The target is a flavodoxin-like domain-containing protein from Betaproteobacteria: MKRILVVCYSRTGRTRRVAEAIALQCDADLDGIKDRVPRQGQLGYLRSALQALLHTTPWIQPARRPVGDYSLVIIGTPVWGWNMASPVRSYLSRYADRCRRVAFFCTCGGAGADKVLADLQRLSGKRALATLALPRQVIDHGQFDEPVAQFVRRFNGQRGESVSGARLAA

The starting design is a 77-residue minibinder: QRKEKELRKYKALAYAEYGRVVEEDDDDDDDDDDDEKKEKKKRFEKMLKRMEDYFKKNGDGKSPEETFKLFMDEMFS

Backbone model:
């Protein structure tokens, strides 16, 4: 039985909008990563940057969905100073071993996406079925349906269906 | 012109917050070694230098609060 979970952390909602689009296109359950760290204001920015820079793993609320019941867990993060958000690091540290397969996406304002996607794979100990990086401008203009569809096609084909050179199916 | 005075304020804020972040991480630090602590401090000191350089290059004609906000926005690029 094929079940897909999309999980993300989002401070401003941008990453969550992408997560929602992915979940809709692949009929996935959706969960959010929640922590208790105050992140608003200039002090919140500084704390968030330092946590990401120092690779900390803050406390996170336990996952609301039974992660091991899903054949694919799709994990999304904003890029903070060329790092994954620290709550996402906590999630992977706690749950990656329970995931059967993974895919990753990130949202970014500039550089760092390739590094973060590589770091997510390294930390999870798994090679992702697909990765996606979406620039802030693309998200803010609502221009991400097609990149999401291409991402979903990498894993939402039918079981036993491989992408052949002559046929590319969703 | 008062860049050094204001920079000292924001460096103090960064040191205080660094200490708090390291303190909160101590509950998971039973297996941290000295090399990991040195690497974290190195990354922090590199960030401080970037902040210091940013204030020197971009602080003229702006409030210190505005300069700090712009620096933080670059960290979240």
């Amino acid at each position: 039985m094929k079940r897909i979970l999309v999980v993300c952390y989002s401070r401003t909602g941008r990453t969550r909008r992408v997560a929602e689009a992915i979940a809709l296109q692949c009929d996935a359950d959706l969960d959010g990563i929640k922590d208790r760290v105050p992140r608003q204001g200039q002090l919140g920015y500084l704390r968030s940057a330092l946590q990401a820079l120092l690779h900390t793993t803050p406390w996170i609320q336990p996952a609301r969905r039974p992660v091991g019941d899903y054949s694919l867990v799709i994990i999304g993060t904003p890029v903070w100073g060329w790092n994954m958000a620290s709550p996402v690091r906590s999630y992977l540290s706690r749950y990656a071993d329970r995931c059967r397969r993974v895919a990753f996406f990130c949202t970014c304002g500039g550089a760092g996406a390739d590094k973060v996607l590589a770091d997510l794979q390294r930390l999870s100990g798994k090679r992702a079925l697909a990765t996606l990086a979406l620039p802030r401008q693309v998200i803010d203009h609502g221009q991400f349906d097609e990149p999401v569809a291409q991402f979903v096609r990498r894993f939402n084909g039918q079981r036993g269906e491989s992408v052949s050179g002559a046929r590319l199916a969703a | 012109q008062r860049k050094e005075k204001e920079l000292r304020k924001y460096k103090a804020l960064a040191y205080a917050e660094y200490g708090r972040v390291v303190e909160e991480d101590d509950d998971d630090d039973d297996d941290d070694d000295d090399d990991e602590k040195k690497e974290k401090k190195k990354r922090f000191e590199k960030m401080l230098k970037r902040m210091e350089d940013y204030f020197k290059k971009n602080g003229d004609g702006k409030s210190p609060e505005e300069t700090f906000k712009l620096f933080m926005d670059e960290m979240f690029s």

The site centres on a target helix whose Leu43, Leu46, Leu50, Leu53 and Leu54 form a hydrophobic ridge, with Gln42 at one end and Arg47 alongside. The binder's first two helices meet this ridge, while its third reaches the target's Tyr45 and a loop carrying Trp80 and Gly81.

Nothing here comes from a binding experiment; structures and outcomes alike are computed. Each trial is compared with the reference, the best design so far.

Trial 1. What do E17Q, V21R and M72L do to the starting binder?

Result: A large predicted loss. Binder Glu17 forms a salt bridge with target Arg47, which neutral Gln17 cannot keep, and its contact with target Leu43 also goes. Arg21 retains target Leu54 but loses Gln51, while Leu72 adds target Gln42 to methionine's contacts. The missing charge pair is a plausible cause, though the three swaps cannot be separated.

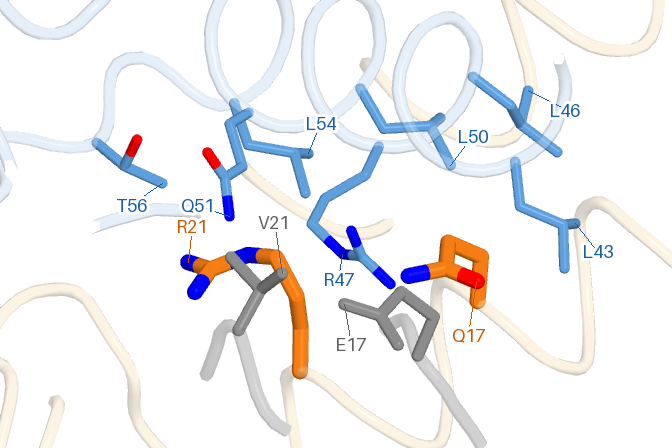
E17Q and V21R near target Arg47, Gln51 and Leu54, with old side chains gray, new ones orange and target residues blue. In every panel, a dashed line is a polar contact in that particular model; the description keeps to bonds found in a majority of the models.

Trial 2. How does E17F fare on its own?

Result: The predicted effect is negative. Phe17 still lies against target Leu43, Leu46 and Arg47, but gives up Leu50 and the salt bridge. Despite the surrounding leucines, a ring seems a poor trade for glutamate, which offers both a carbon stem for packing and a charged tip.

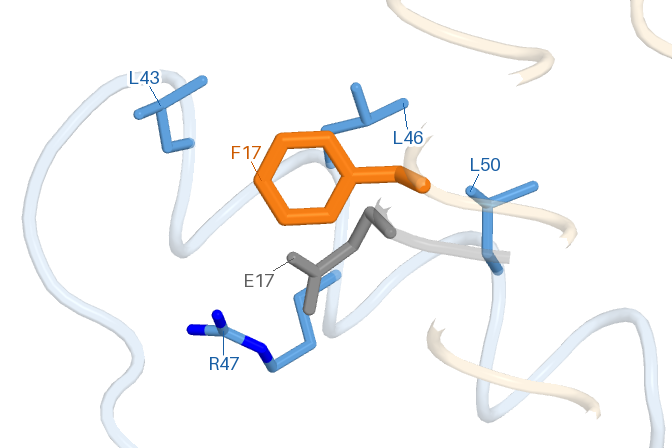
E17F among target Leu43, Leu46, Arg47 and Leu50.

Trial 3. What follows from combining D28T, M47F and K69Y?

Result: A predicted gain, and this design becomes the reference. In the second helix, Phe47 keeps methionine's contacts with target Leu50 and Leu53 and adds Leu46. In the third, Lys69 only grazes target Gln42, whereas Tyr69 rests on Gly41, Gln42 and Tyr45 and hydrogen-bonds to the Gln42 backbone. Thr28 drops aspartate's faint contact with target Thr57. Binder Tyr10 and Glu65 also gain hydrogen bonds to target Gln42. Broader coverage by the two new rings may explain the gain, but no swap is isolated.

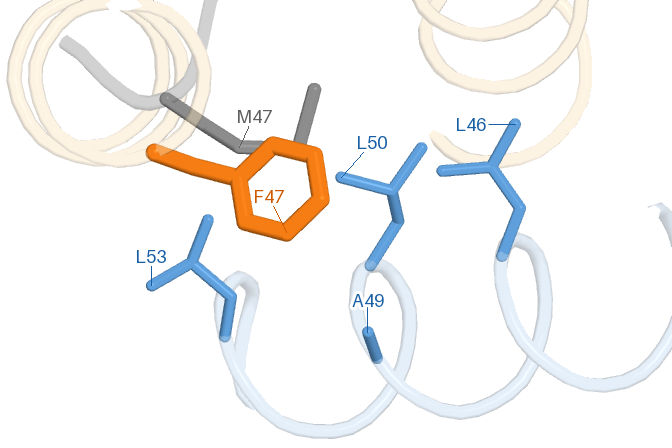
M47F beside target Leu46, Ala49, Leu50 and Leu53.

Trial 4. What is the effect of R43K in the binder's second helix?

Result: The predicted effect is neutral, and the reference keeps Arg43. Lysine still touches target Leu53 but loses the hydrogen bond to its backbone and the contact with His55. Binder Phe47 also loses target Leu53, and binder Glu65 its bond to Gln42. These interactions appear dispensable, at least with a long, positive side chain at 43.

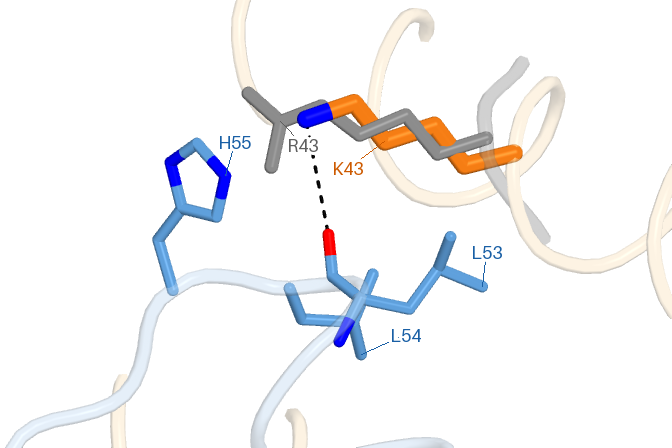
R43K near target Leu53, Leu54 and His55.

Trial 5. How does the binder respond to A14G, E17D and E65I?

Result: The predicted effect is strongly negative. The variant cannot be placed reliably on the target, so its contacts are unknown. In the reference, Ala14 touches target Leu46, Glu17 pairs with target Arg47, and Glu65 hydrogen-bonds to target Gln42. Glycine may loosen the helix and aspartate may fall short of the arginine, while isoleucine has no polar tip. Any of these could contribute.

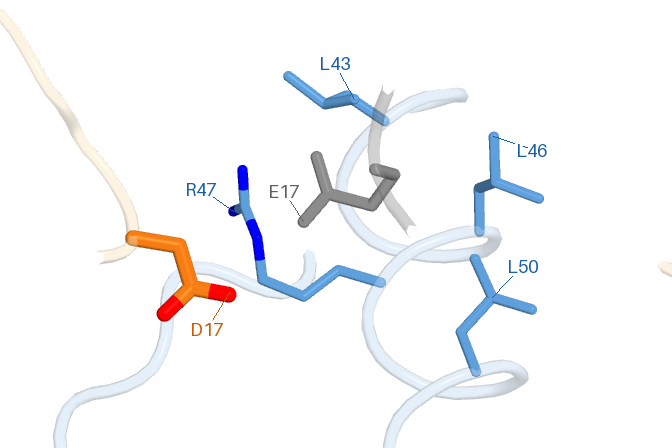
E17D overlaid on the reference pose, near target Leu46, Arg47 and Leu50.

Trial 6. What happens with Y10S in the first helix?

Result: A predicted loss. Binder Tyr10 both leans on target Gln42 and hydrogen-bonds to it, whereas Ser10 makes no lasting contact. The bond from binder Glu65 to that glutamine disappears too. Serine retains a hydroxyl, but probably cannot reach the target without the ring to carry it.

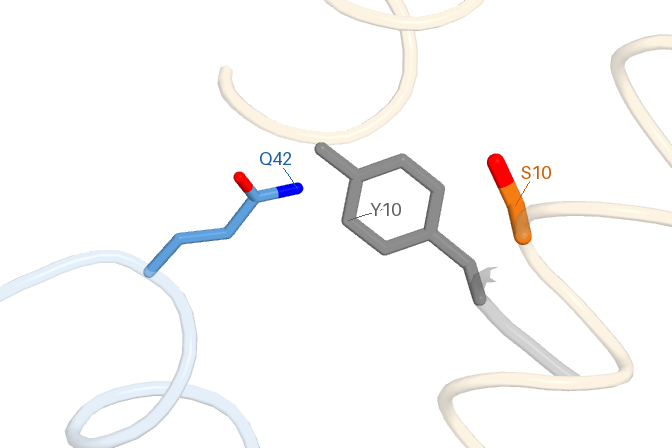
Y10S beside target Gln42.

Trial 7. How does K40I compare with the reference?

Result: It brings a large predicted loss. Both side chains touch target Leu54, so the local contact does not explain it. Elsewhere, binder Glu17 loses target Leu46, and binder Val21 loses Leu50 and Gln51. New contacts from Arg43 to target His55 and from Phe76 to target Gly81 do not compensate. The swap may alter how the first helix sits on the ridge.

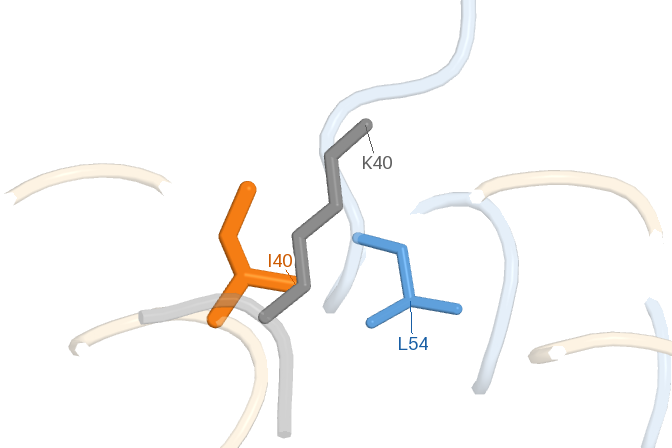
K40I next to target Leu54.

Trial 8. What comes of L13R, K40L and F68I together?

Result: The predicted loss is large. Arg13, like Leu13, only brushes target Gln42 and Leu46. Phe68 sits against both, but Ile68 keeps just a glancing contact with Gln42. Leu40 holds target Leu54, yet the same first-helix contacts vanish as with Ile40. That repetition suggests lysine supports the arrangement better than either hydrophobic residue, though losing the ring at 68 may also matter.

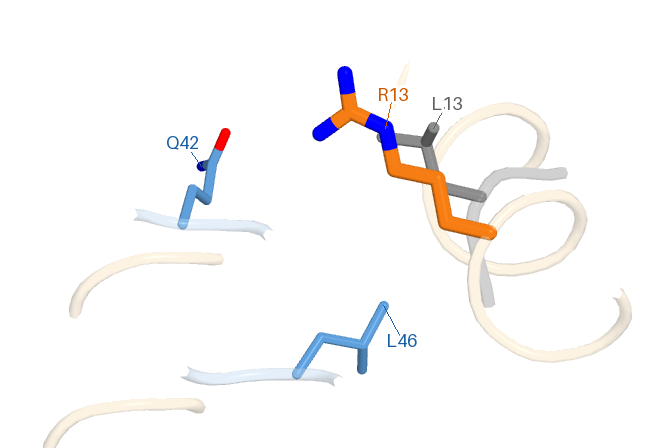
L13R near target Gln42 and Leu46.

Trial 9. What does Y18D do in the first helix?

Result: Its predicted effect is strongly negative. Tyr18 rests against target Leu54, while Asp18 scarcely reaches Leu50 or Leu54. Binder Val21 loses target Leu50, and hydrogen bonds from Glu65 to target Gln42 and from Ser77 to target Val79 disappear. A short, charged side chain probably covers the leucines poorly and is costly to shield from water.

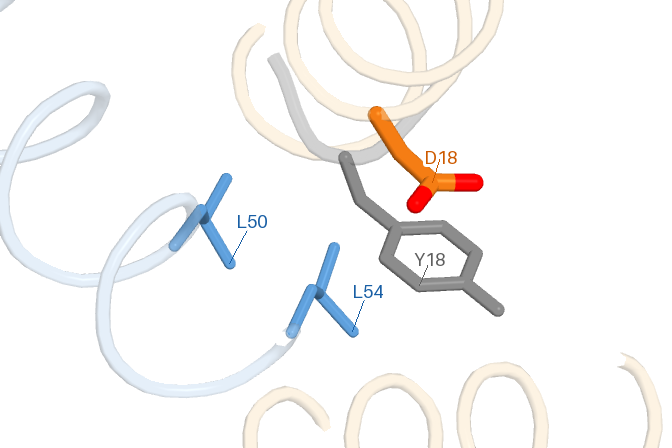
Y18D beside target Leu50 and Leu54.

Trial 10. What is predicted for L13P, A14Q and F76L?

Result: A large predicted loss, with no dependable model of the complex. In the reference, Leu13 skims the target, Ala14 meets target Leu46, and Phe76 lies among target Tyr45, Ser48, Ala49 and Trp80. Proline may break the first helix, and glutamine may crowd a space suited to alanine. This trial cannot tell what each swap does alone.

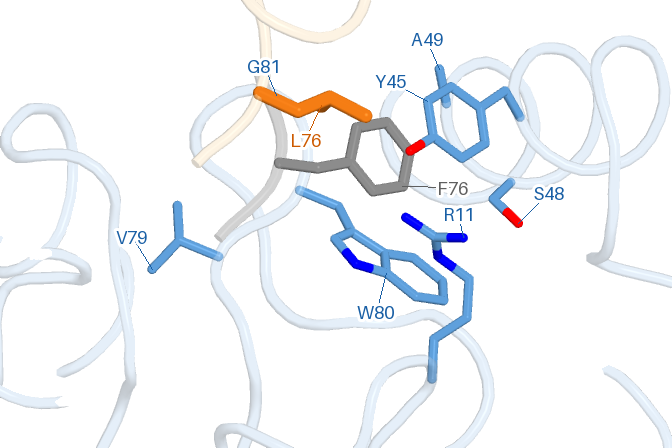
F76L with target Arg11, Tyr45, Ala49, Trp80 and Gly81.

Trial 11. How does F47Y affect the design?

Result: The predicted effect is negative. Tyr47 keeps phenylalanine's contacts with target Leu46, Leu50 and Leu53 and adds Ala49. Its hydroxyl, however, finds no hydrogen-bond partner on the target. Burying that polar group in a hydrophobic patch probably costs more than the extra contact returns.

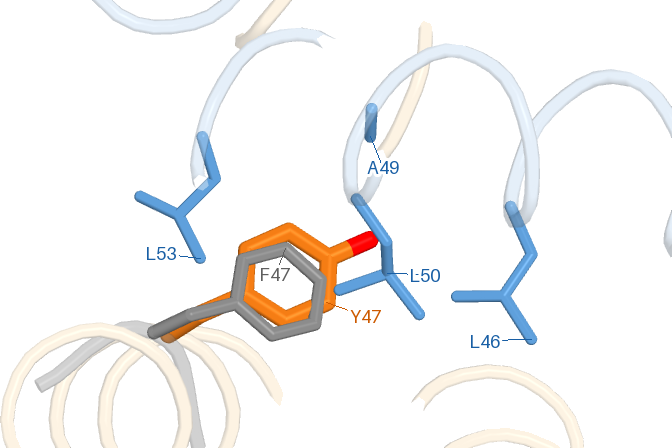
F47Y among target Leu46, Ala49, Leu50 and Leu53.

Trial 12. What does F76L do by itself?

Result: A large predicted gain, and Leu76 joins the reference. Leucine keeps the contacts with target Tyr45, Ser48, Ala49 and Trp80 and adds Arg11. Binder Asp73 now forms a salt bridge with that arginine, and binder Met72 meets target Leu46, although Glu65 loses its bond to target Gln42. The smaller side chain may let the third helix settle more snugly. The loss in trial 10 therefore probably arises from the accompanying swaps.

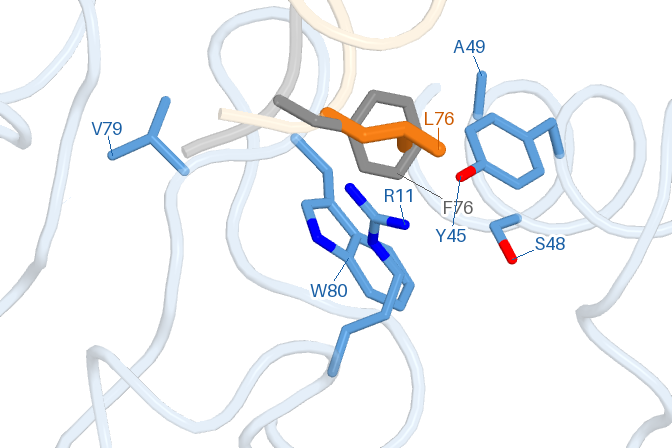
F76L among target Arg11, Tyr45, Ser48, Ala49 and Trp80.

Trial 13. Where do E17P, F47H and F68W take the design?

Result: To a large predicted loss. The modelled placement is too uncertain to read contacts from. Proline removes the charge that pairs with target Arg47 and may kink the helix. Histidine brings polarity where Phe47 meets the target's leucines, and tryptophan adds bulk where Phe68 meets target Gln42 and Leu46. Their separate shares are unknown.

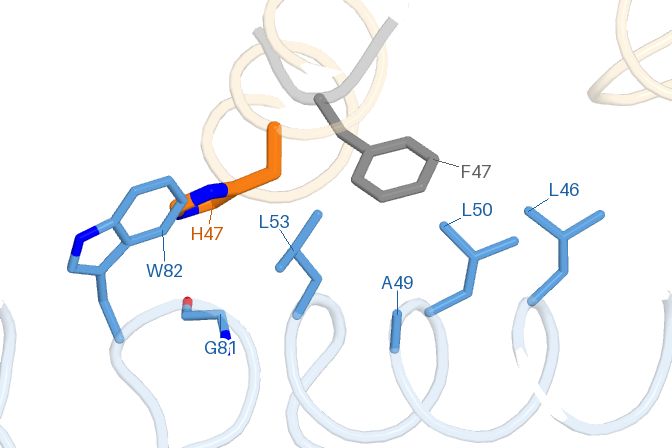
F47H overlaid on the reference pose, near target Leu46, Leu50, Leu53 and Trp82.

Trial 14. What is the combined effect of T28K, E74D and M75F?

Result: Essentially no predicted change, so the reference stands. Unlike Thr28, Lys28 reaches the target, hydrogen-bonding to the Thr57 backbone. Neither acid at 74 makes a stable contact. Phe75 preserves methionine's backbone bond to target Gly81 and adds packing against Ala49 and Gly81. The contacts do not explain why these additions bring no benefit.

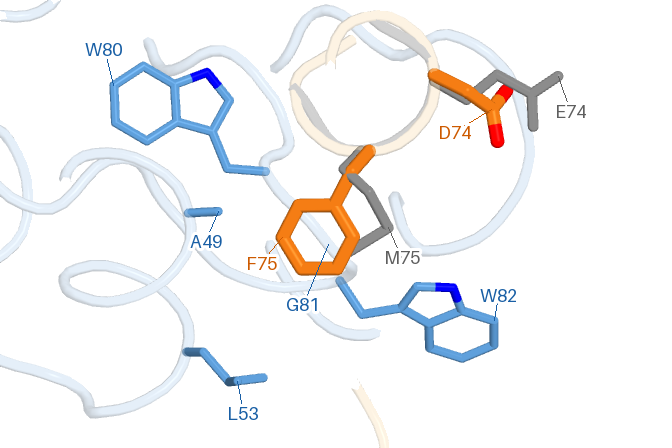
M75F and E74D with target Ala49, Trp80, Gly81 and Trp82.

Trial 15. How does M72I fare in the third helix?

Result: The predicted effect is strongly negative. Ile72 keeps methionine's contacts with target Tyr45 and Leu46 and adds Ala49, so lost contacts are not the explanation. Isoleucine branches close to the backbone and may fit less comfortably than flexible methionine. The design carrying branched Leu72 in trial 1 also shows a loss, although other swaps cloud that comparison.

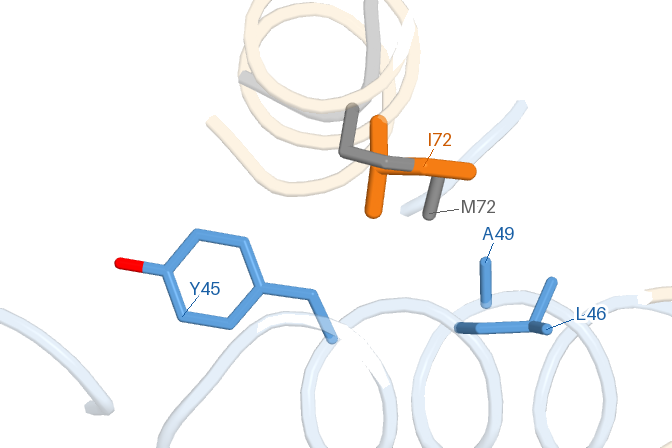
M72I beside target Tyr45, Leu46 and Ala49.

The best design overall comes from trial 12 and carries D28T, M47F, K69Y and F76L. It shows a large predicted gain over the start, and its interface is modelled with confidence.

Its sequence is: QRKEKELRKYKALAYAEYGRVVEEDDDTDDDDDDDEKKEKKKRFEKFLKRMEDYFKKNGDGKSPEETFYLFMDEMLS

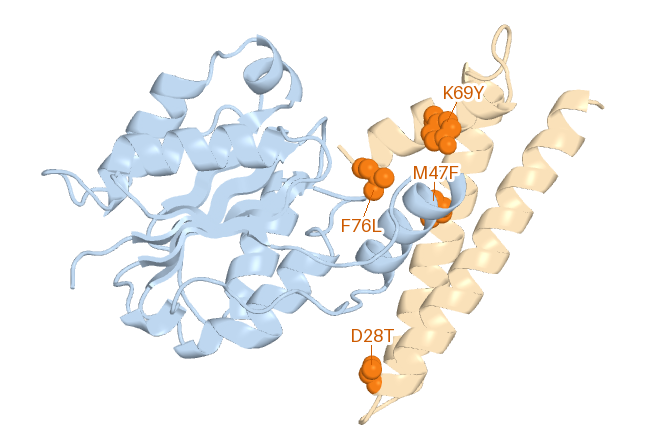
The final complex, with the target pale blue, the binder pale orange and side chains that differ from the start as orange spheres.

Against this target, the predictions favor well-fitted hydrophobic side chains along the leucine ridge, with polar partners at its edges. On the binder, single swaps support Phe47 over tyrosine on the ridge, Tyr18 over aspartate beside target Leu54, flexible Met72 over isoleucine against target Tyr45, and Leu76 over phenylalanine near target Trp80. They also favor Glu17 for pairing with target Arg47, Tyr10 for reaching target Gln42, and lysine at 40. Phe68 and Tyr69 cover the Gln42 end of the site, though their support comes only from combined swaps. Position 43 accepts arginine or lysine, and 28, 74 and 75 tolerate the changes tried together.

The predictions argue against removing the charge at 17, adding polarity against the ridge and, less directly, putting proline or glycine in the first helix. They reward extra contacts only some of the time, apparently when the side chain's shape and polarity also suit its surroundings.